Antibody Fv mutants against the phosphohistidine phosphatase SixA

Target, SixA from Actinomycetota: MQLYLVRHAEATPGDPDELRPLSDEGREQARELGERLRADGVAPDVVLTSPLLRARETGEALARATGARYEADARLAPGATVETVKEAVSGRGERVVVVGHQPDCGRIAATLGGGEEPRFPAAGMVVLQL

Starting Fv, with its heavy chain (HC) and light chain (LC) each numbered sequentially: VH: QVQLVQSGAEVKKPGSSVKVSCKASGYTSTRHNIHWVRQAPGQGLEWMGIIDAKFGLTYYNQRFKGRVTITADESTSTAYMELSSLRSEDTAVYYCARINGGLQGFAYWGQGTLVTVSS VL: DIVMTQTPLSLSVTPGQPASISCRSSQSALSSRGEYFLHWYLQKPGQSPQLLIYKASNRASGVPDRFSGSGSGTDFTLKISRVEAEDVGVYYCMQNVKTPPTFGQGTKLEIK

Backbone model:
């Protein structure tokens, strides 16, 4: 399967951390990424997100743009690993979007790609083969 | 502009529950978190909890020990706060409030709902 | 929980004179982003609280420039350069750097 690994878009500061929403800039970042996926003909079978609000908002924007369903998965919360991502995406189709957090995204991408850890800006994305 | 309108005053007996509503208008986004804050007569302000109305995510002040439940109905732009097992010390004005963007302070407040708990 | 302590608890001020209210937090109000999550509210008689100052020193929209906030760390001050009759009410500081958000006990401002 192809894994579309996405770092959530820019979020506002705040407390509690799990309820930090996207900033106005973050909402635009997520919208732009969704439109790029749509324009490139990417049709994910599902968008999975961390349960944190900023990841849910990012994933919902990507799902809206591509016509995919989205849902949260606790295994994608901060601290996610290659193993927890593999468990979350198992049986979910051939093209799966995962919205997660740094530093997890960079570490997962380096492990799966066998190379240097990529930069992961807000709403950054790396395509990986599982 | 943004307006938060709450349900009317209530008189309750100890041991019962109360459910206060907060209807938001002047915006169409579901991204806004709604906070609940109460004020006992002659006392200060006490934060009760928060909800994200879009996804229903909540966080509660531990002081209420599971007596508070906050819900939202996105289709009506309305949040609800329910306080169960009411006691006389729960007599207070209950406010809903909202942060304006990234300001972090509560820029918008409902008019308040007086809940009186008496036998 | 972060305890917010206001002094004084009441003020009686002649119109046109300055007023100053102190707020001390039991822990730093500094966020990880380098901003102080310390806010000031005025609750006029019979009204809901209204935001005056956010992030220690920024006036909310529509707040007159006679209101100013300052401070850092754990010590914050609200100043009114010239008190007017419409300034009567109870002033609260609040932190939301750490959950739960907590308020000071309030400072009642009255006109002499």
């Amino acid at each position: 399967m192809q894994l579309y690994l996405v770092r959530h878009a820019e979020a506002t500061p705040g407390d509690p951390d799990e309820l930090r929403p996207l900033s106005d800039e973050g909402r635009e970042q997520a919208r732009e990424l969704g439109e790029r996926l749509r324009a490139d003909g990417v049709a994910p079978d599902v968008v999975l997100t961390s349960p944190l609000l900023r990841a849910r908002e990012t994933g919902e924007a990507l799902a809206r743009a591509t016509g995919a369903r989205y849902e949260a998965d606790a295994r994608l919360a901060p601290g996610a690993t290659v193993e927890t991502v593999k468990e979350a995406v198992s049986g979910r189709g051939e093209r799966v979007v995962v919205v997660g957090h740094q530093p997890d995204c960079g570490r997962i991408a380096a492990t799966l790609g066998g190379g240097e850890e990529p930069r992961f800006p807000a709403a950054g994305m790396v395509v990986l083969q599982l | 502009q943004v307006q938060l309108v709450q349900s009317g005053a209530e008189v309750k007996k100890p041991g019962s529950s109360v459910k206060v509503s907060c209807k938001a208008s002047g915006y169409t986004s579901t991204r806004h978190n709604i906070h609940w804050v109460r004020q006992a007569p002659g006392q200060g302000l006490e934060w009760m909890g928060i909800i994200d109305a879009k996804f229903g995510l909540t966080y509660y002040n531990q002081r209420f020990k599971g007596r508070v439940t906050i819900t939202a109905d996105e289709s009506t732009s309305t949040a609800y706060m329910e306080l169960s097992s009411l006691r006389s010390e729960d007599t207070a004005v209950y406010y809903c409030a909202r942060i304006n963007g990234g300001l972090q302070g509560f820029a918008y407040w409902g008019q308040g709902t007086l809940v009186t708990v008496s036998s | 929980d972060i305890v917010m302590t206001q002094t004084p608890l009441s003020l009686s001020v002649t119109p046109g004179q300055p007023a100053s209210i102190s707020c001390r937090s039991s822990q730093s109000a500094l966020s990880s982003r380098g901003e102080y999550f310390l806010h000031w509210y005025l609750q006029k008689p019979g009204q809901s609280p209204q935001l005056l100052i956010y992030k220690a020193s920024n006036r909310a929209s529509g707040v007159p420039d006679r209101f100013s906030g300052s401070g850092s760390g754990t010590d914050f001050t609200l100043k009114i350069s010239r008190v007017e009759a419409e300034d009567v009410g109870v002033y609260y500081c609040m932190q939301n750097v750490k959950t739960p958000p907590t308020f000071g006990q309030g400072t009642k401002l009255e006109i002499k």

However plausible, the structures and binding effects described here were computed, not measured.

Mutant 1. The Fv bearing HC Leu57Lys/LC Thr99Ile was predicted to bind worse than the starting design, which served as the first template. HC Leu57 had rested against target Leu19, Leu53 and Arg56, while LC Thr99 had hydrogen-bonded to target Asp15. The mutant could not be placed reliably. Either a positive charge beside target Arg56 or the lost threonine hydroxyl may have been responsible.

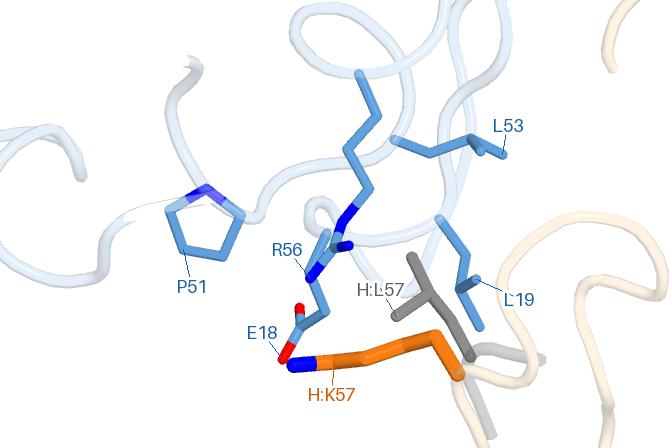
HC Leu57Lys overlaid on the template's pose near target Leu19, Leu53 and Arg56, with the old side chain gray, the new one orange and target residues blue. Here and below, any dashes link polar atoms that lie close in one sampled model; only those that persist from model to model count as bonds in the text.

Mutant 2. The change HC Phe55Leu impaired predicted binding. This CDR-H2 phenylalanine had lain against target Leu53, Arg56 and Tyr70, and no dependable pose emerged with leucine. Since leucine is also hydrophobic, the ring's size and flat face probably mattered.

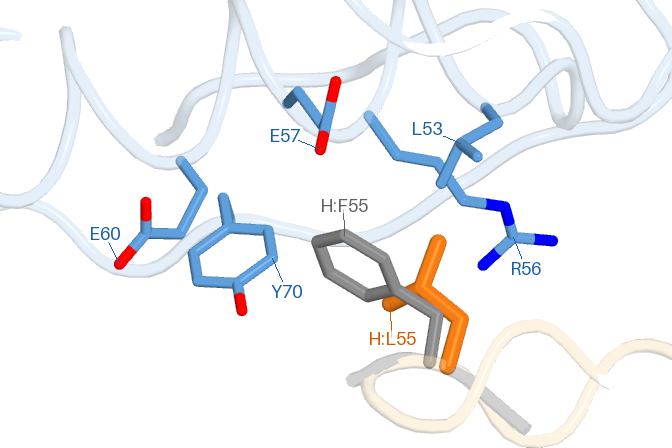
HC Phe55Leu overlaid on the template's pose near target Leu53, Arg56 and Tyr70.

Mutant 3. With HC Gln104Phe present, the modelled hold on SixA stayed about the same. The CDR-H3 glutamine had only grazed target Pro13 and Gly14, and the phenylalanine found no lasting partner, so little seemed lost or gained. The change was not kept.

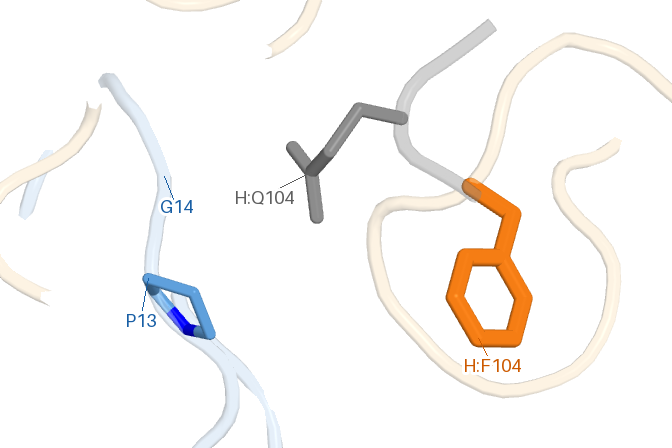
HC Gln104Phe with target Pro13 and Gly14.

Mutant 4. HC Asn33Glu/HC Phe55Arg was predicted to disfavor complex formation. HC Asn33 had lightly brushed target Leu19, and HC Phe55 had covered the patch around target Leu53. The new arrangement was uncertain, but both changes put charges near hydrophobic residues, and the arginine might also have been repelled by target Arg56.

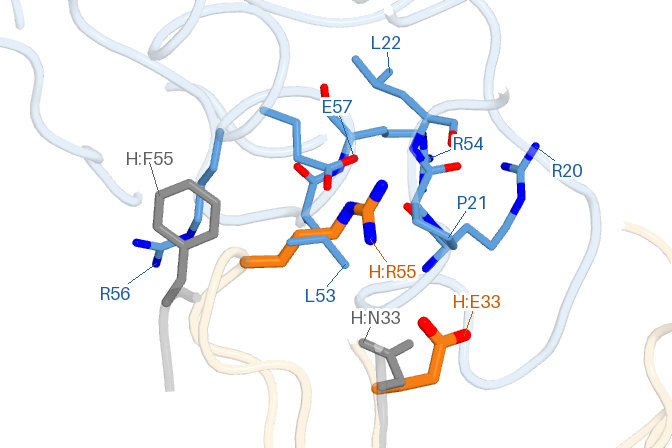
HC Asn33Glu/HC Phe55Arg overlaid on the template's pose near target Arg20, Leu53 and Arg56.

Mutant 5. The Fv carrying HC Asp52Phe/HC Tyr59Arg was computed to bind less well than the template. HC Asp52 had sat against target Leu53, and HC Tyr59 against target Pro16 and Glu18. With no trustworthy pose, crowding by the new phenylalanine could not be told apart from loss of the tyrosine's packing.

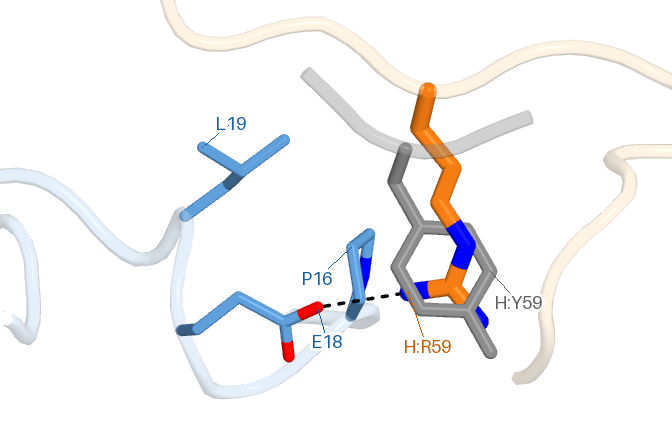
HC Tyr59Arg with target Pro16, Glu18 and Leu19.

Mutant 6. Introducing HC Asp52Thr/LC Lys98Leu weakened predicted binding. The aspartate had contacted target Leu53, whereas the lysine had scarcely reached target Asp15. The mutant's placement was unresolved. A branched threonine may have fitted poorly, or leucine may have forfeited a loose attraction to the target's acid.

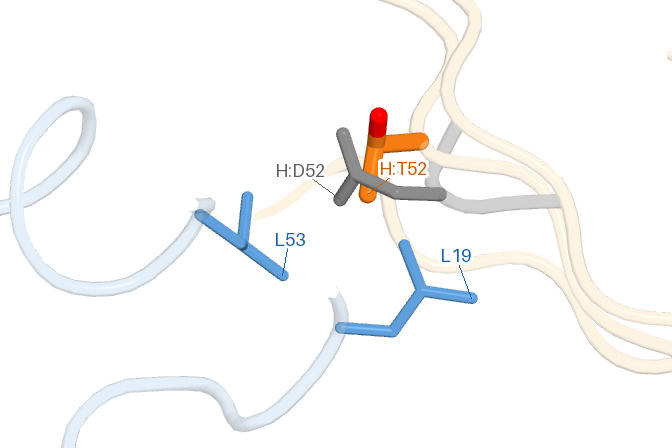
HC Asp52Thr with target Leu19 and Leu53.

Mutant 7. With HC Phe55His/HC Gln104Ser in place, the modelled grip loosened. No reliable pose showed what replaced the phenylalanine's packing or the glutamine's marginal contacts. Histidine is smaller and more polar than phenylalanine and plausibly suited target Leu53 and Tyr70 less well, though the serine could have contributed.

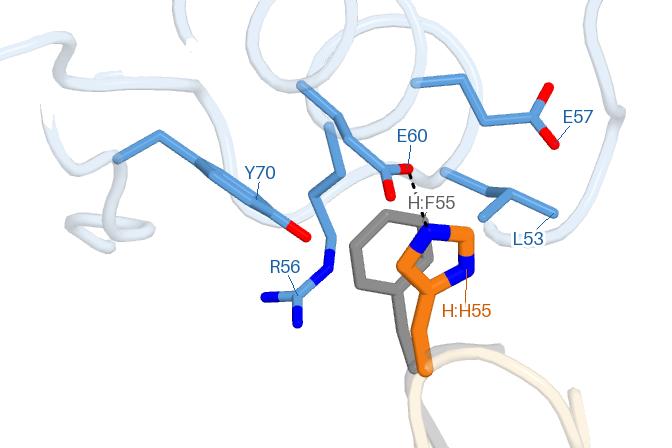
HC Phe55His with target Leu53, Arg56 and Tyr70.

Mutant 8. HC Leu57Asn made the complex less favorable in the prediction. The leucine had nestled among target Leu19, Leu53 and Arg56, while the asparagine's contacts could not be established. Because the two side chains are similar in size, this single change suggested a need for hydrophobic character.

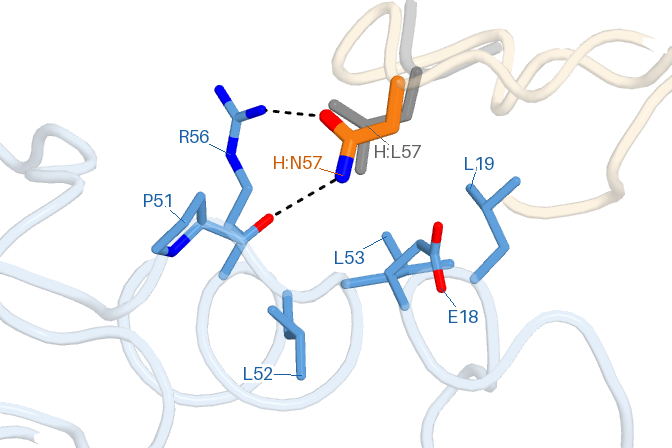
HC Leu57Asn with target Leu19, Leu53 and Arg56.

Mutant 9. The Fv bearing HC Gly102Lys/LC Pro101Tyr was predicted to bind far better and became the template. Neither original residue had engaged SixA consistently, nor did the new lysine. The tyrosine, however, hydrogen-bonded to the backbone of target Asp15, which a proline side chain cannot do. LC Thr99 also gained packing against that aspartate, while HC Tyr59 lost target Glu18. Firmer anchoring of this target loop was a plausible cause, but neither change was tested alone.

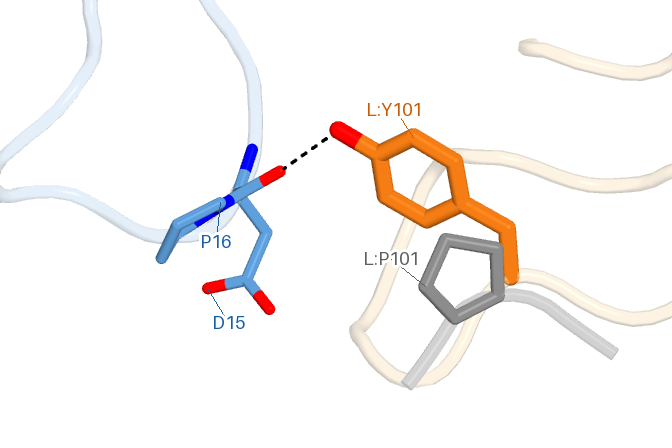
LC Pro101Tyr with target Asp15 and Pro16.

Mutant 10. The changes LC Val97Tyr/LC Lys98Asp severely impaired predicted binding. Both original residues had skimmed target Asp15. The tyrosine instead brushed target Gly14, which LC Phe37 now also contacted, and the aspartate had no stable partner. Replacing a positive charge with a negative one near target Asp15 may have caused repulsion, although these small contact differences did not explain so large a loss.

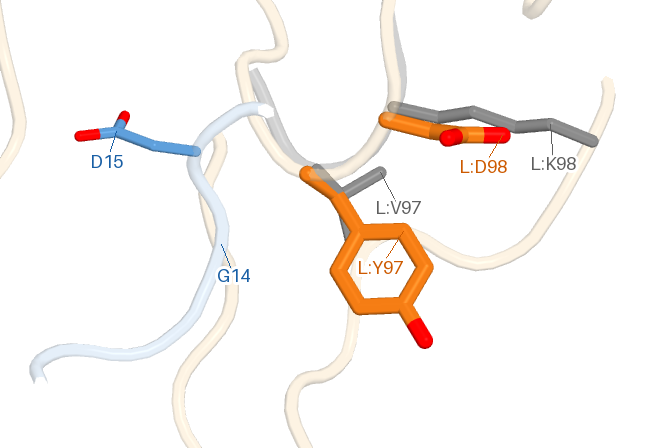
LC Val97Tyr/LC Lys98Asp with target Gly14 and Asp15.

Mutant 11. With LC Phe37Thr present, the computed hold weakened. The CDR-L1 ring had leaned on target Pro13, and threonine made no persistent contact. Aromatic faces pair well with proline, and the shorter side chain presumably could not span the gap.

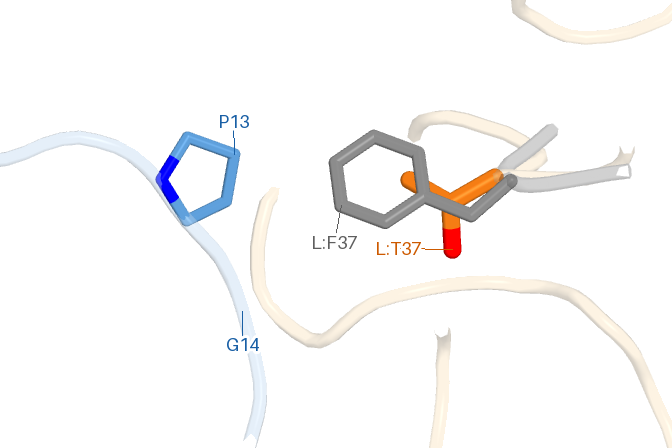
LC Phe37Thr with target Pro13 and Gly14.

Mutant 12. HC Arg31Ala/HC Ile50Val was predicted to leave complex formation essentially unaffected. Alanine removed a positive charge near target Arg27 but offered little contact, and valine, like isoleucine, only just reached target Leu19. HC Lys54 gained packing against target Glu60. Any effects were apparently small or offsetting, and the template stood.

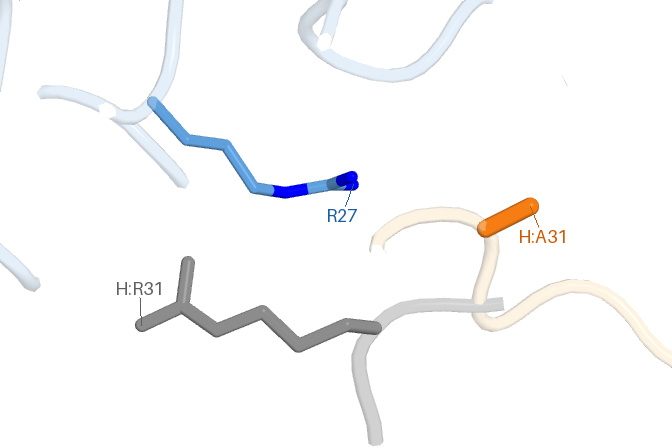
HC Arg31Ala near target Arg27, with the template overlaid on the mutant's pose.

Mutant 13. The Fv carrying HC Ile50Phe/LC Ser32Thr was modelled as binding far worse than the template. Phenylalanine pressed more fully against target Leu19, the faint contact of LC residue 32 moved from target Pro13 to Asp17, and the Fv shifted on SixA. The larger ring may have gained its contact at the expense of the overall fit, though its role was not isolated.

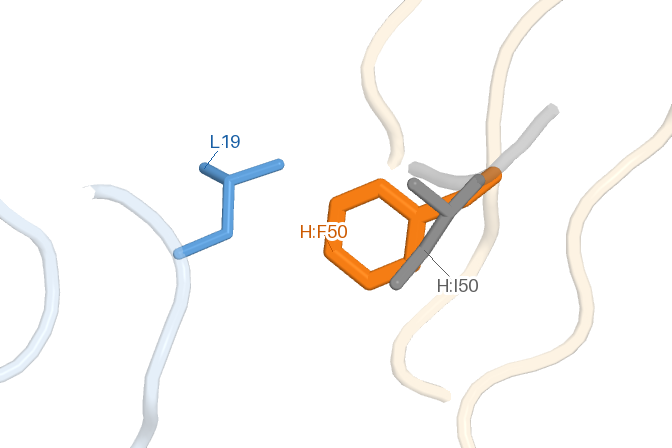
HC Ile50Phe with target Leu19.

Mutant 14. Introducing LC Lys98His/LC Tyr101Lys sharply reduced predicted binding. Histidine still grazed target Asp15, and the new lysine preserved the hydrogen bond to its backbone, so the contacts did not account for the result. The tyrosine's rigid bulk or the charge on LC Lys98 may have mattered.

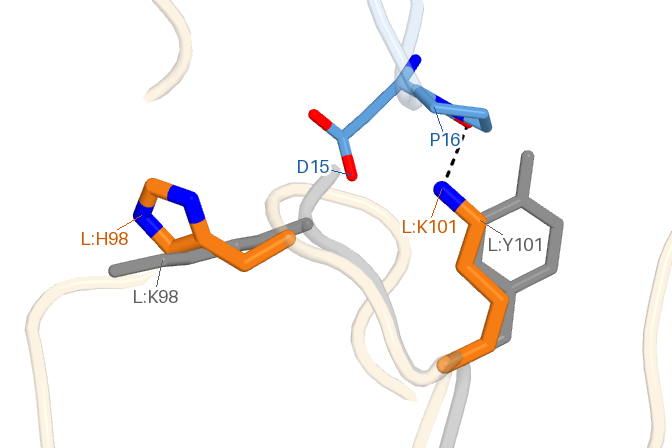
LC Lys98His/LC Tyr101Lys with target Asp15 and Pro16.

Mutant 15. With HC Phe55Glu/LC Phe37Trp in place, the expected grip loosened greatly, and no credible pose remained. Glutamate replaced the ring that had covered target Leu53, Arg56 and Tyr70, and the loss matched the direction of every earlier replacement there. Tryptophan might also have been too bulky beside target Pro13.

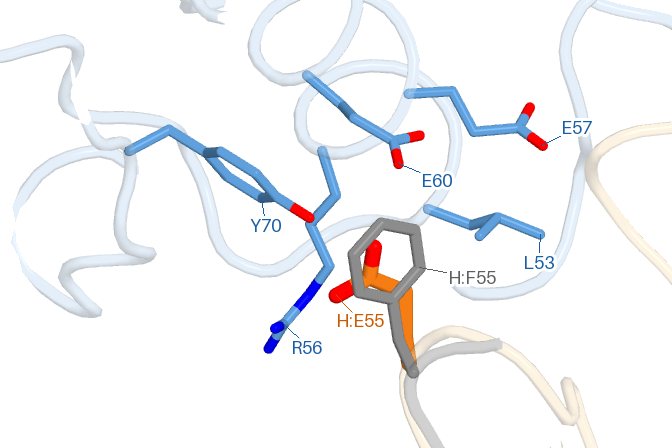
HC Phe55Glu overlaid on the template's pose near target Leu53, Arg56, Glu57 and Glu60.

Mutant 16. HC Arg31Tyr/HC Gly101Leu was predicted to favor complex formation, and both changes entered the template. The arginine had stood near the like charge of target Arg27, and the glycine had lacked a regular partner. Both new side chains settled against target Pro21. Since removing the charge in mutant 12 had brought no net gain, added nonpolar packing seemed the likelier explanation, with each residue's share unknown.

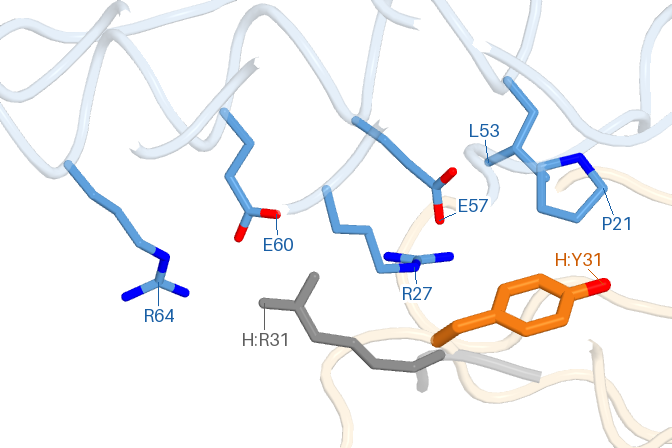
HC Arg31Tyr with target Pro21 and Arg27.

Mutant 17. The Fv bearing HC Ser29Phe was predicted to bind better than the template, and the change was kept. Neither residue made sustained contact with SixA, suggesting an indirect effect, perhaps through the shape of CDR-H1. HC Tyr31 left target Pro21 and formed a backbone hydrogen bond to target Arg27. HC Asn33 bonded to the backbone of target Leu19, and HC Ile50 packed against that leucine. In exchange, HC Thr30 lost its hydrogen bond to target Arg27, and HC Lys54 its salt bridge with target Glu60.

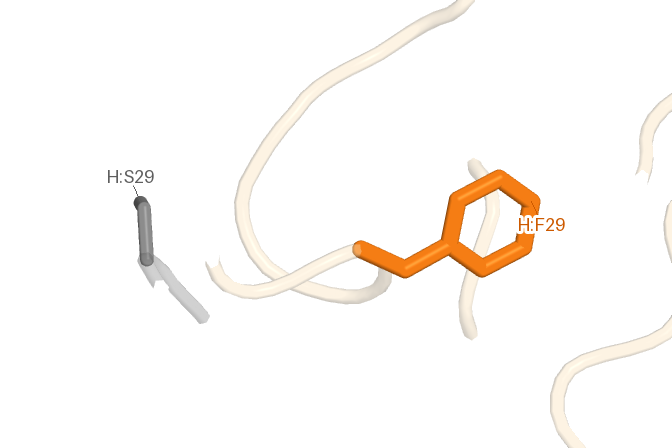
HC Ser29Phe with the template overlaid on the mutant's pose and no target residue near enough to draw.

Mutant 17 was the best design overall, with predicted binding far better than the start and a confidently modelled interface. It carried HC Ser29Phe/Arg31Tyr/Gly101Leu/Gly102Lys and LC Pro101Tyr.

Final Fv: VH: QVQLVQSGAEVKKPGSSVKVSCKASGYTFTYHNIHWVRQAPGQGLEWMGIIDAKFGLTYYNQRFKGRVTITADESTSTAYMELSSLRSEDTAVYYCARINLKLQGFAYWGQGTLVTVSS VL: DIVMTQTPLSLSVTPGQPASISCRSSQSALSSRGEYFLHWYLQKPGQSPQLLIYKASNRASGVPDRFSGSGSGTDFTLKISRVEAEDVGVYYCMQNVKTPYTFGQGTKLEIK

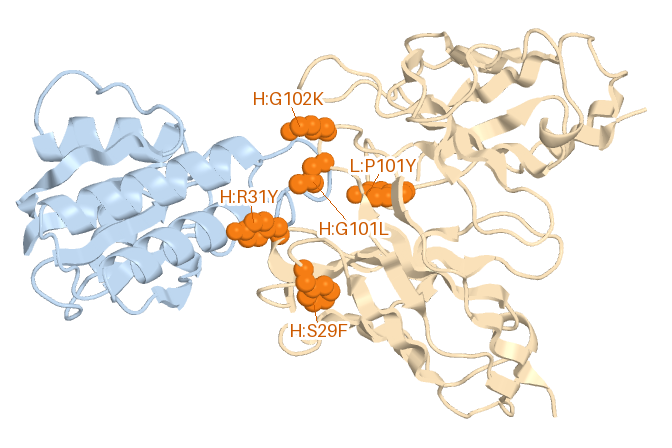
The final complex, with SixA pale blue, the Fv pale orange and side chains that differ from the start as orange spheres.

The predictions favored a binder that covered target Leu19, Leu53, Arg56 and Tyr70 with hydrophobic side chains, namely phenylalanine at HC 55 and leucine at HC 57. Along the target loop from Pro13 to Pro16, they favored an aromatic ring at LC 37 and hydrogen bonds to target Asp15 from LC Thr99 and LC Tyr101. In the final model, HC Leu101 packed against target Thr12 and Pro21, HC Tyr31 lay against target Arg27, and HC Lys102 formed a salt bridge with target Asp24, though each had arrived in a paired change. HC Phe29 appeared to help from outside the interface.

The predictions argued against smaller or polar residues at HC 55 and LC 37, and polar ones at HC 57. More tentatively, because the evidence came from paired changes, they also disfavored extra bulk at HC 50, an acid near target Asp15, and replacement of HC Asp52, HC Tyr59, LC Lys98 or LC Tyr101.